Client: The target is CpcD from Cyanophyceae, with this sequence: MLLFTVEELEQRGIPYNQKSQFVFQGRLFTKTISFSQRIRETAIELYKSYLNSGVFCMLVETPEYVTICRQK

The starting minibinder is: MDLKELAKKEIEELKEIFHPENNPEIQKVLDEAEEKAPKEKIPTREDVREFIKKVMRKIIRVIKKELPGTDVELILNFMPEFLEELED

Predicted complex (target, then binder):
Amino acid sequence: MLLFTVEELEQRGIPYNQKSQFVFQGRLFTKTISFSQRIRETAIELYKSYLNSGVFCMLVETPEYVTICRQK
Amino acid sequence: MDLKELAKKEIEELKEIFHPENNPEIQKVLDEAEEKAPKEKIPTREDVREFIKKVMRKIIRVIKKELPGTDVELILNFMPEFLEELED
């Protein structure tokens, strides 16, 4: 499971907050839907469902919310 | 309690859950629902529940559009708690 904080991405030189898209491990990702941390486990299950549908995706989170990011 | 105020409180809860500041289409759904709630005829708690269900269906359509091929029914596993509070 690809789950990172925004801080971890920024520490790796990825300017997550600057654009709606970013490059991670040579792949272009776009932000799709954000969910409150209150339903983080539901967001993880949706991520797993999306990944199982054949779309490469990752989760990026802050203390307030979690975002599903899909490969373009 | 004014049932229109109950509907507005439930919409505010949905805003907290779906973090609409990052989701322009979800923001639009919730803004429209908040504007519509004081104009609705909501004489019973059942009418509040049906109004919120309609808002949730719109949110689920947005999520299906953004994440095609996902099992969006997982979101509904969270929603029974809302709906049970409205059932008296």
């Amino acid at each position: 499971m690809l789950l990172f904080t925004v801080e971890e991405l920024e520490q790796r030189g990825i300017p997550y907050n600057q654009k709606s898209q970013f490059v991670f491990q040579g792949r272009l990702f776009t932000k799709t839907i954000s969910f409150s941390q209150r339903i983080r486990e539901t967001a993880i299950e949706l991520y797993k469902s999306y990944l199982n549908s054949g779309v490469f995706c990752m989760l990026v989170e802050t203390p307030e919310y979690v975002t599903i990011c899909r490969q373009k | 309690m004014d049932l229109k105020e109950l509907a507005k409180k439930e919409i505010e809860e949905l805003k907290e859950i779906f973090h609409p500041e990052n989701n322009p289409e979800i923001q639009k759904v919730l803004d429209e629902a908040e504007e519509k709630a004081p104009k609705e005829k909501i004489p019973t708690r059942e009418d509040v529940r049906e109004f919120i269900k309609k808002v949730m269906r719109k949110i689920i359509r947005v999520i299906k559009k953004e994440l095609p091929g996902t099992d969006v029914e997982l979101i509904l596993n969270f929603m029974p708690e809302f709906l049970e509070e409205l059932e008296d």

Consultant: Every structure here, and every gain, loss or unchanged result, is a computational estimate rather than a measurement.

Client: Could the binder mutations H to K at position 19 and L to I at position 74 weaken the interaction?

Consultant: Unlikely; they are predicted to strengthen it, so this mutant becomes the reference, the design that further mutations build on and are compared with. In a loop, K19 keeps the histidine's contact with target Y65 and also reaches target S36. In helix 4, I74 lies against target E45 and L46, as leucine does. Lysine's longer reach may help, but neither mutation is tested alone.

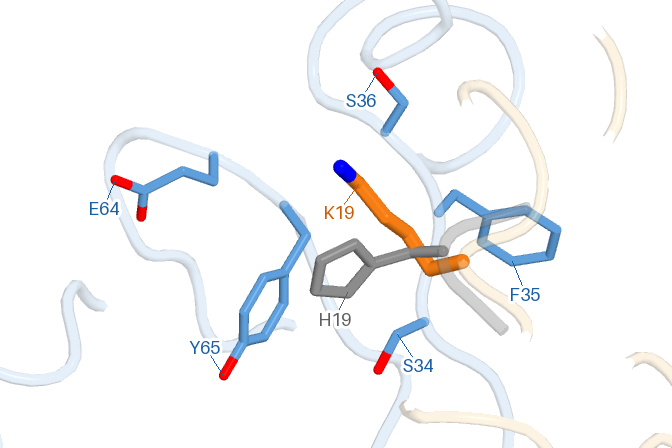
H to K at position 19 near target S34, F35, S36, E64 and Y65, with the old side chain gray, the new one orange and target residues blue. These views use one predicted model apiece and draw its polar contacts as dashes; the text follows the consensus of the predictions, so the two can differ.

Client: Would I to Y at position 17 and N to T at position 23 be worth keeping?

Consultant: Not especially; predicted binding barely changes, and the reference stays. Y17 in helix 1 keeps the backbone hydrogen bond to target S36 and the contact with I39, and adds one with R38. The loop residue T23 only grazes target I33 and S34, losing asparagine's hydrogen bond. Gains elsewhere, including a salt bridge from binder E66 to target R70, may offset the losses.

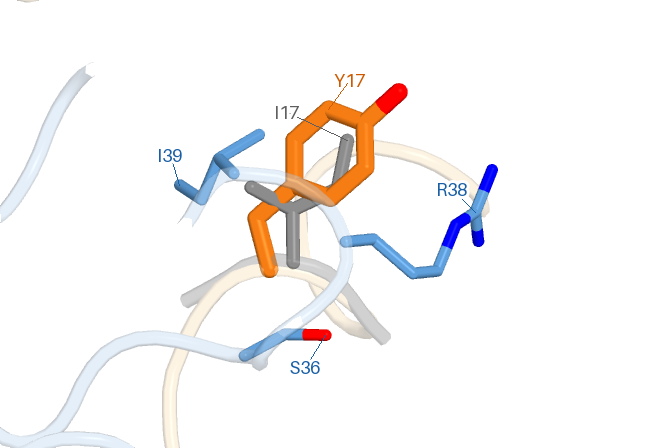
I to Y at position 17, beside target S36, R38 and I39.

Client: Judge the mutant with I to L at position 75 and E to R at position 81: does binding drop?

Consultant: No, it is predicted to climb, and both mutations join the reference. Both sit in helix 4, where either side chain at 75 meets target L46 and neither at 81 has a lasting target contact. Leucine may fit a little differently, but the contacts don't explain the gain.

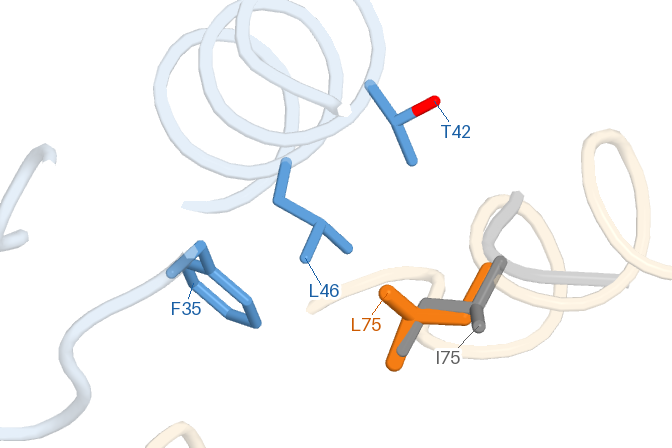
I to L at position 75, beside target F35, T42 and L46.

Client: Could E to D at position 66, D to E at position 71 and I to A at position 74 weaken the interaction?

Consultant: Yes, the predicted weakening is large, so they are dropped. D66, in helix 3, trades target I33 and R70 for T32. The loop residue E71 rests on target Y50 and loses the backbone hydrogen bond to S49. A74 loses target L46 and only skims T42 and E45. Alanine is plausibly too small to cover that patch, though any of the three could contribute.

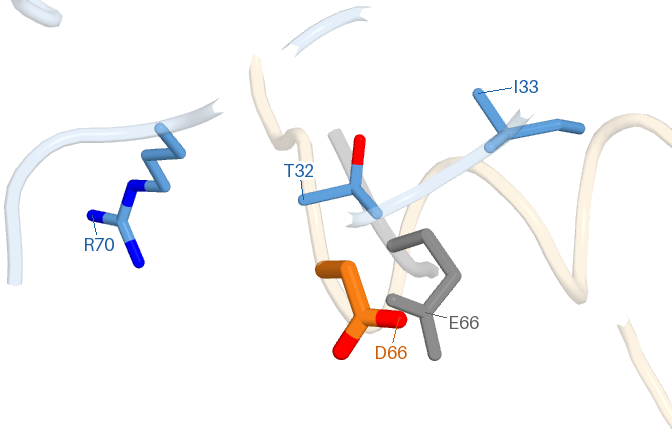
E to D at position 66, beside target T32, I33 and R70.

Client: If D to S at position 2 and F to W at position 78 were adopted, would they be worth keeping?

Consultant: Yes, computed binding improves, making this the new reference. Position 2, in a loop, has no stable target contact either way. W78 in helix 4 sits against target I39, as phenylalanine does, and its larger ring may bury more surface. Hydrogen bonds from binder N22 and N23 also rearrange, so the source of the gain is uncertain.

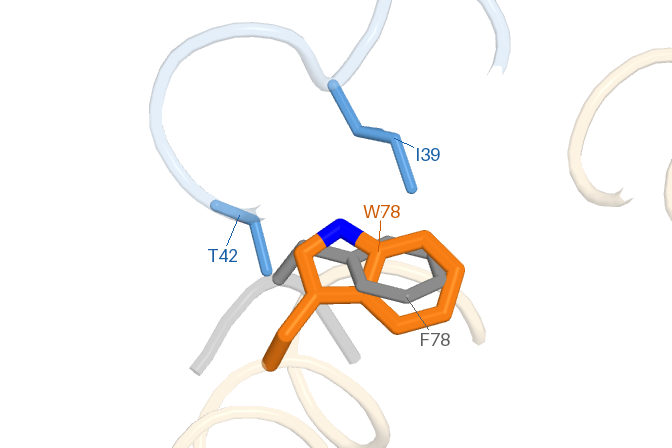
F to W at position 78, beside target I39 and T42.

Client: Take E to D at position 66, L to R at position 67 and P to D at position 68: does binding drop?

Consultant: Yes, it drops sharply in the prediction, and the reference stands. There, E66 touches target I33, the loop residue L67 nestles among target T32, Y50 and I68, and P68 meets target Y50. The mutant cannot be placed reliably, so its contacts are unknown. Putting charges against this largely hydrophobic patch is a likely cause.

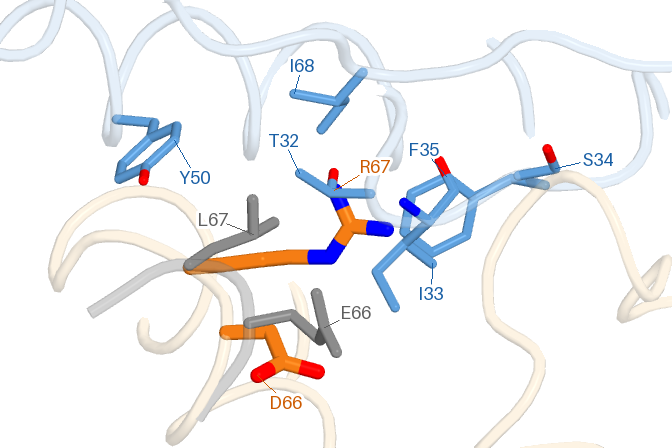
L to R at position 67 and E to D at position 66, overlaid on the earlier design's pose, with target T32, I33, S34, F35, Y50 and I68.

Client: Could I to D at position 17 and T to V at position 70 weaken the interaction?

Consultant: Yes, weaker binding is expected, so the pair is set aside. D17 keeps the backbone bond to target S36 and gains a salt bridge with R38. In a loop, V70 touches target L46 but gives up threonine's hydrogen bonds to L46 and S49 and its contact with Y50. Binder K19 and N22 also lose contact with target S34. These losses may outweigh the new charge pair.

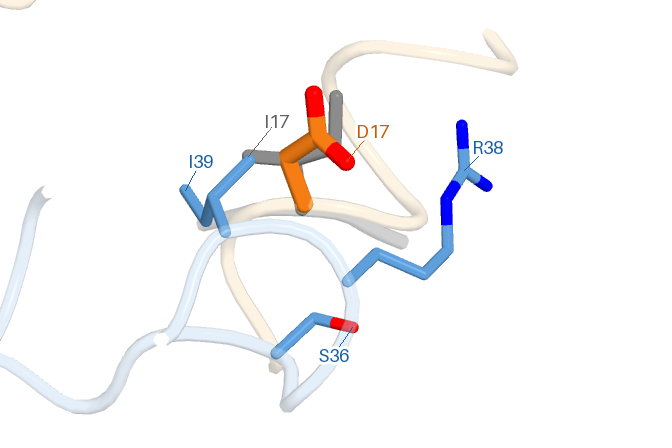
I to D at position 17, beside target S36, R38 and I39.

Client: Would I to D at position 17 be worth keeping alongside P to K at position 80 and F to E at position 82?

Consultant: Yes, modelled binding improves, and all three enter the reference. D17 again pairs with target R38 and adds a further hydrogen bond to S36. In helix 4, E82 also forms a salt bridge with target R38, where phenylalanine has no regular partner. Position 80 makes no lasting contact, though removing proline may steady the helix. Two acids around one arginine make chemical sense, but D17 also appears in a poorer mutant, so the credit belongs to the combination.

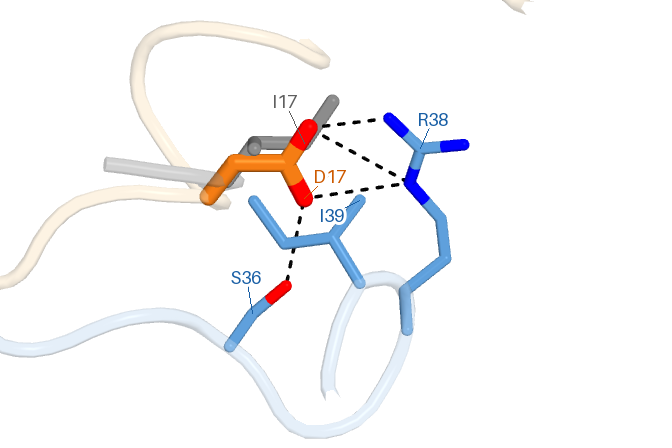
I to D at position 17, with target S36, R38 and I39.

Client: Judge E to G at position 16 with T to V at position 70: does binding drop?

Consultant: No, it is predicted to hold steady, leaving the reference as it is. Position 16 in helix 1 only brushes target S36 and Y65 either way. V70 swaps target S49 for L46 and keeps Y50. In this reference T70 has no hydrogen bonds to the target to lose, which may be why valine is tolerated.

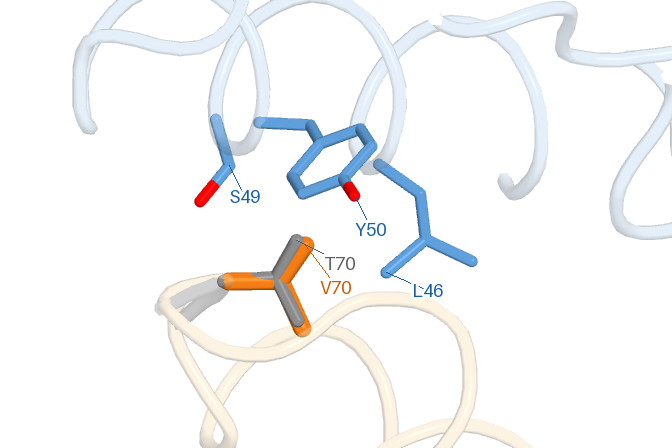
T to V at position 70, beside target L46, S49 and Y50.

Client: Could D to Y at position 17, P to W at position 68 and I to F at position 74 weaken the interaction?

Consultant: Yes, they are expected to weaken it greatly, and none is kept. Y17 replaces the salt bridge to target R38 with a hydrogen bond. W68, like proline, hardly reaches the target, while F74 still meets target E45 and L46. The lost charge pair or the added bulk may matter, but these modest contact changes don't fully explain so large a fall.

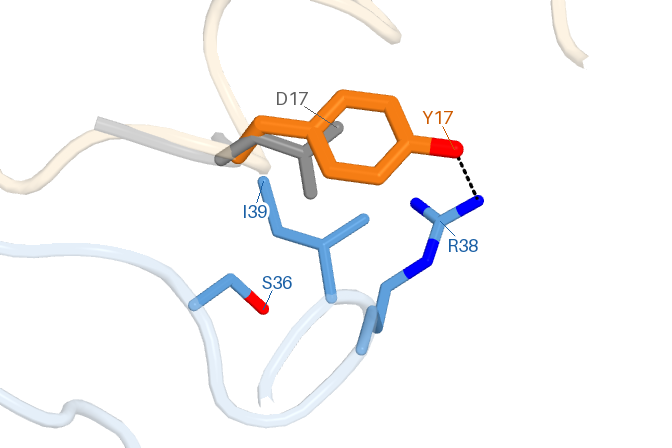
D to Y at position 17, beside target S36, R38 and I39.

Client: Would N to S at position 23, P to E at position 43 and E to I at position 66 be worth adopting?

Consultant: Not especially; computed binding hardly moves, so the reference remains. S23 loses the hydrogen bond to target S34 and most contact with I33. Loop position 43 has no regular partner either way. I66 still lies on target T32 and I33, with a backbone hydrogen bond to R70 replacing the salt bridge. Neither lost polar contact seems essential.

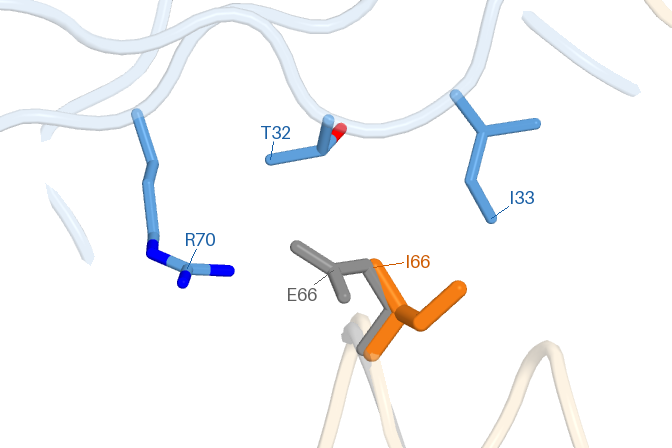
E to I at position 66, beside target T32, I33 and R70.

Client: Consider F to R at position 18, N to Y at position 23 and W to D at position 78: does binding drop?

Consultant: Yes, predicted binding falls steeply, and the mutant is discarded. The binder docks differently. The loop residue R18 leaves phenylalanine's place on target I33 and F35 and scarcely reaches G26. Y23 moves to target Q25 and G26, and D78 leaves target T42 for I33 and S34. Replacing two aromatic side chains with charges probably removes anchors for the original arrangement.

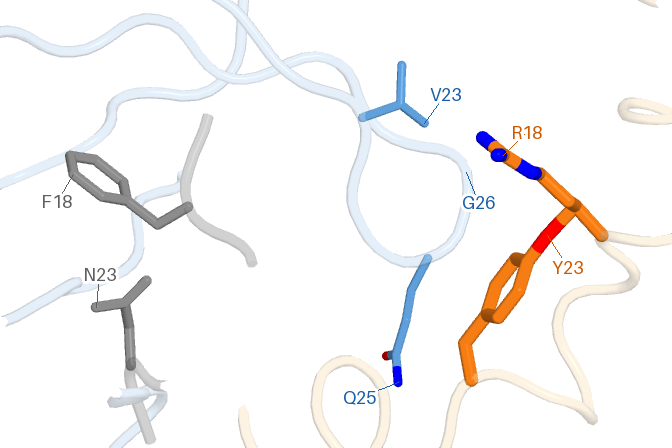
F to R at position 18 and N to Y at position 23, with the old binder overlaid on the new pose, near target V23, Q25 and G26.

Client: Could G to D at position 69 and D to S at position 71 weaken the interaction?

Consultant: Yes, a large loss is predicted, so neither carries forward. Locally, little changes: position 69 stays at the fringe near target S49 and S53, and S71 keeps the backbone bond to target S49. Farther off, binder K19 loses target S34, and binder N23 loses target I33. Glycine may allow a loop shape that aspartate resists, though the pair doesn't isolate that.

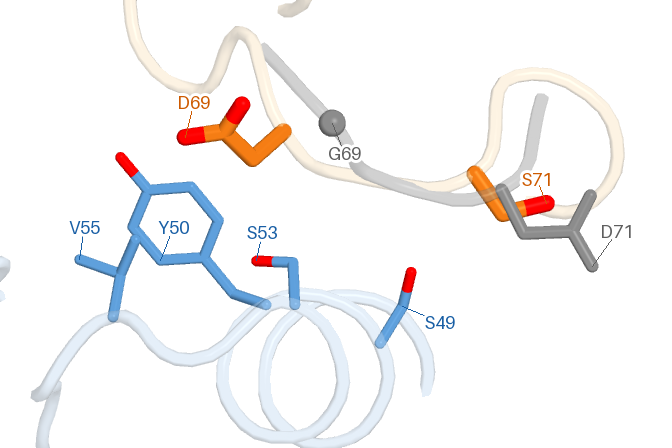
G to D at position 69 and D to S at position 71, near target S49, Y50, S53 and V55.

Client: Would L to M at position 67 and E to M at position 82 be worth keeping?

Consultant: No, modelled binding declines, and the reference holds. M67 keeps target T32, Y50 and I68 but exchanges I33 for L46. The uncharged M82 loses the salt bridge to target R38. Binder K19 also lets go of target S34, so the cost could arise in several places.

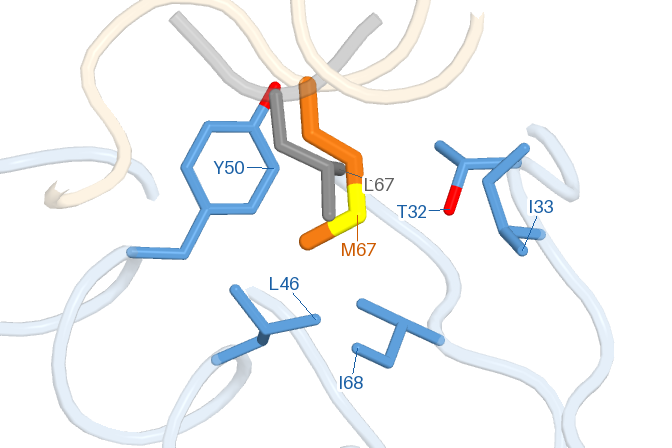
L to M at position 67, among target T32, I33, L46, Y50 and I68.

Client: Judge I to A at position 63 with E to S at position 82: does binding drop?

Consultant: Yes, it is predicted to drop a long way, so both are left out. In helix 3, A63 only just reaches target I33, against which isoleucine packs, and S82 loses the pairing with target R38. Giving up hydrophobic contact and a salt bridge together probably accounts for it, in unknown shares.

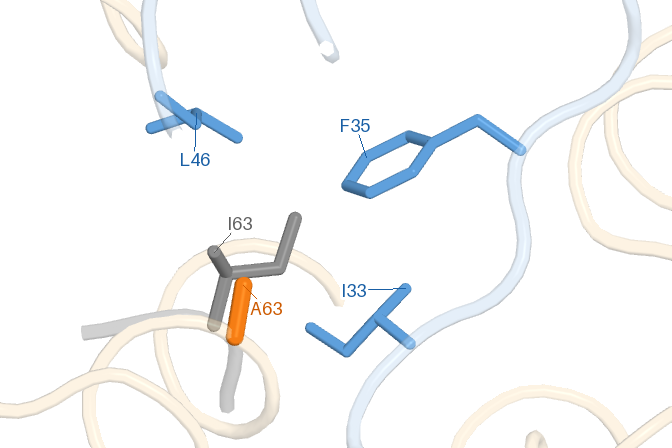
I to A at position 63, beside target I33, F35 and L46.

Client: Could L to I at position 67 and W to E at position 78 weaken the interaction?

Consultant: Yes, the computed interaction is far weaker, and the reference is retained. I67 holds target T32 and Y50 but loses I33 and I68, perhaps because it branches closer to the backbone. E78 makes only glancing contact with target T42, where tryptophan offers a broad ring. Either loss of packing could be responsible.

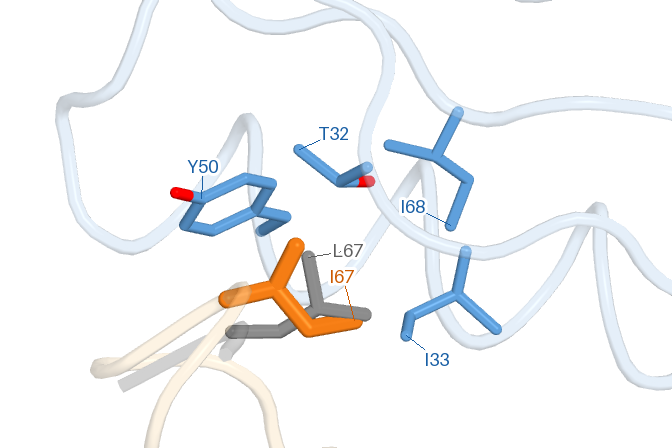
L to I at position 67, among target T32, I33, Y50 and I68.

Client: If E to R at position 13 and N to P at position 23 were adopted, would they earn their place?

Consultant: Not especially; expected binding is much the same, so the reference stays. In helix 1, R13 turns a salt bridge with target R38 into a meeting of like charges. P23 keeps target I33 but loses the hydrogen bond to S34. New contacts, such as binder W78 with target I39, may compensate.

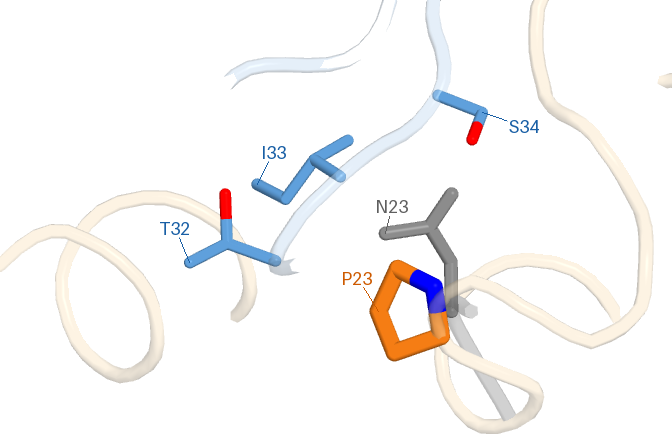
N to P at position 23, beside target T32, I33 and S34.

Client: Take E to T at position 16, E to I at position 66 and D to N at position 71: does binding drop?

Consultant: No, it holds level in the prediction, and the reference is unchanged. T16 remains peripheral, I66 again keeps target T32 and I33 without the salt bridge to R70, and N71 preserves the hydrogen bond to target S49. That bond uses the binder's backbone, which may explain why this similar side chain serves.

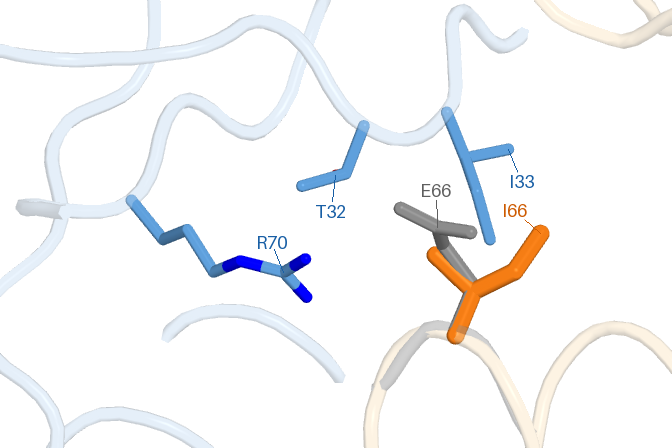
E to I at position 66, with target T32, I33 and R70.

Client: Could D to M at position 17, N to T at position 22 and E to K at position 66 weaken the interaction?

Consultant: Unlikely; it is predicted to stay similar, and they aren't adopted. M17 keeps the backbone bond to target S36, the loop residue T22 still hydrogen bonds to target S34, and K66 retains target I33 while losing T32 and R70. Binder positions 17 and 82 both lose their salt bridges to target R38, but binder E16 forms one, possibly standing in for them.

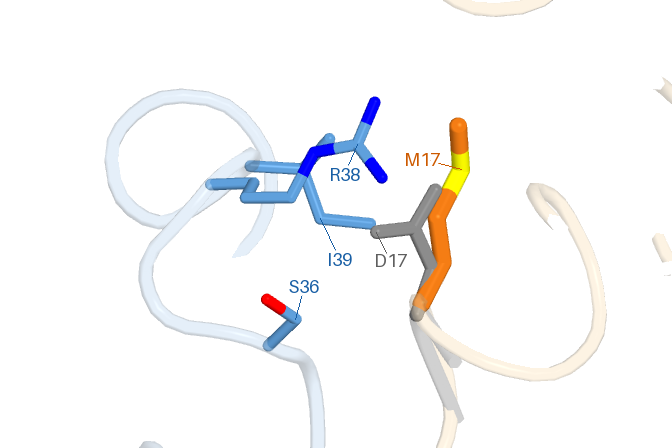
D to M at position 17, beside target S36, R38 and I39.

Client: Which design comes out best overall?

Consultant: The current reference, which differs from the start by carrying S2, D17, K19, I74, L75, W78, K80, R81 and E82. Its predicted binding is far better than the start's, and its interface is modelled with confidence. Its sequence is: MSLKELAKKEIEELKEDFKPENNPEIQKVLDEAEEKAPKEKIPTREDVREFIKKVMRKIIRVIKKELPGTDVEILLNWMKRELEELED

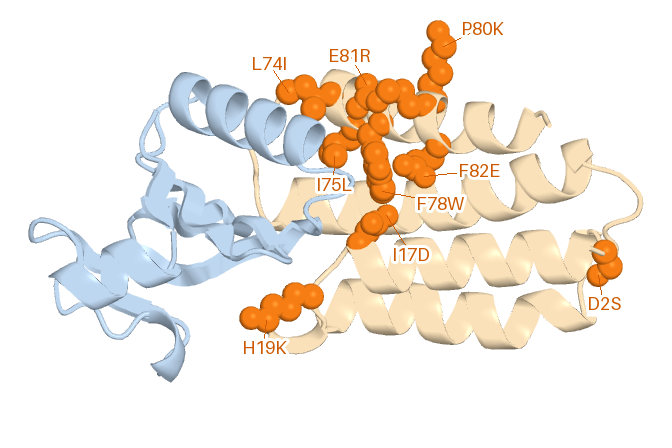
The whole final complex, with the target pale blue, the binder pale orange and side chains that differ from the start as orange spheres.

Client: What does this target want from a binder?

Consultant: The predictions favor hydrophobic cover for the target's strand and helix. That means an aromatic ring at binder position 18 against target I33 and F35, isoleucine at 63 against I33, and leucine at 67 among T32, I33, Y50 and I68. They also favor branched aliphatic side chains at binder 74 and 75 over target L46, and a large aromatic at 78 near target I39 and T42.

Around that core, they favor backbone hydrogen bonds from binder 17, 19 and 71 to target S36, S34 and S49, respectively, and acidic side chains near target R38. Binder E13, D17 and E82 supply that charge, although the particular acids can vary. Binder positions 16, 22, 23 and 66 appear fairly tolerant.

They argue against charges at binder 18, 67 or 78, alanine at 63 or 74, adding aromatics at 17, 68 and 74 together, and changing G69 along with D71. Each warning comes from combined mutations, so the part played by any single position remains an inference.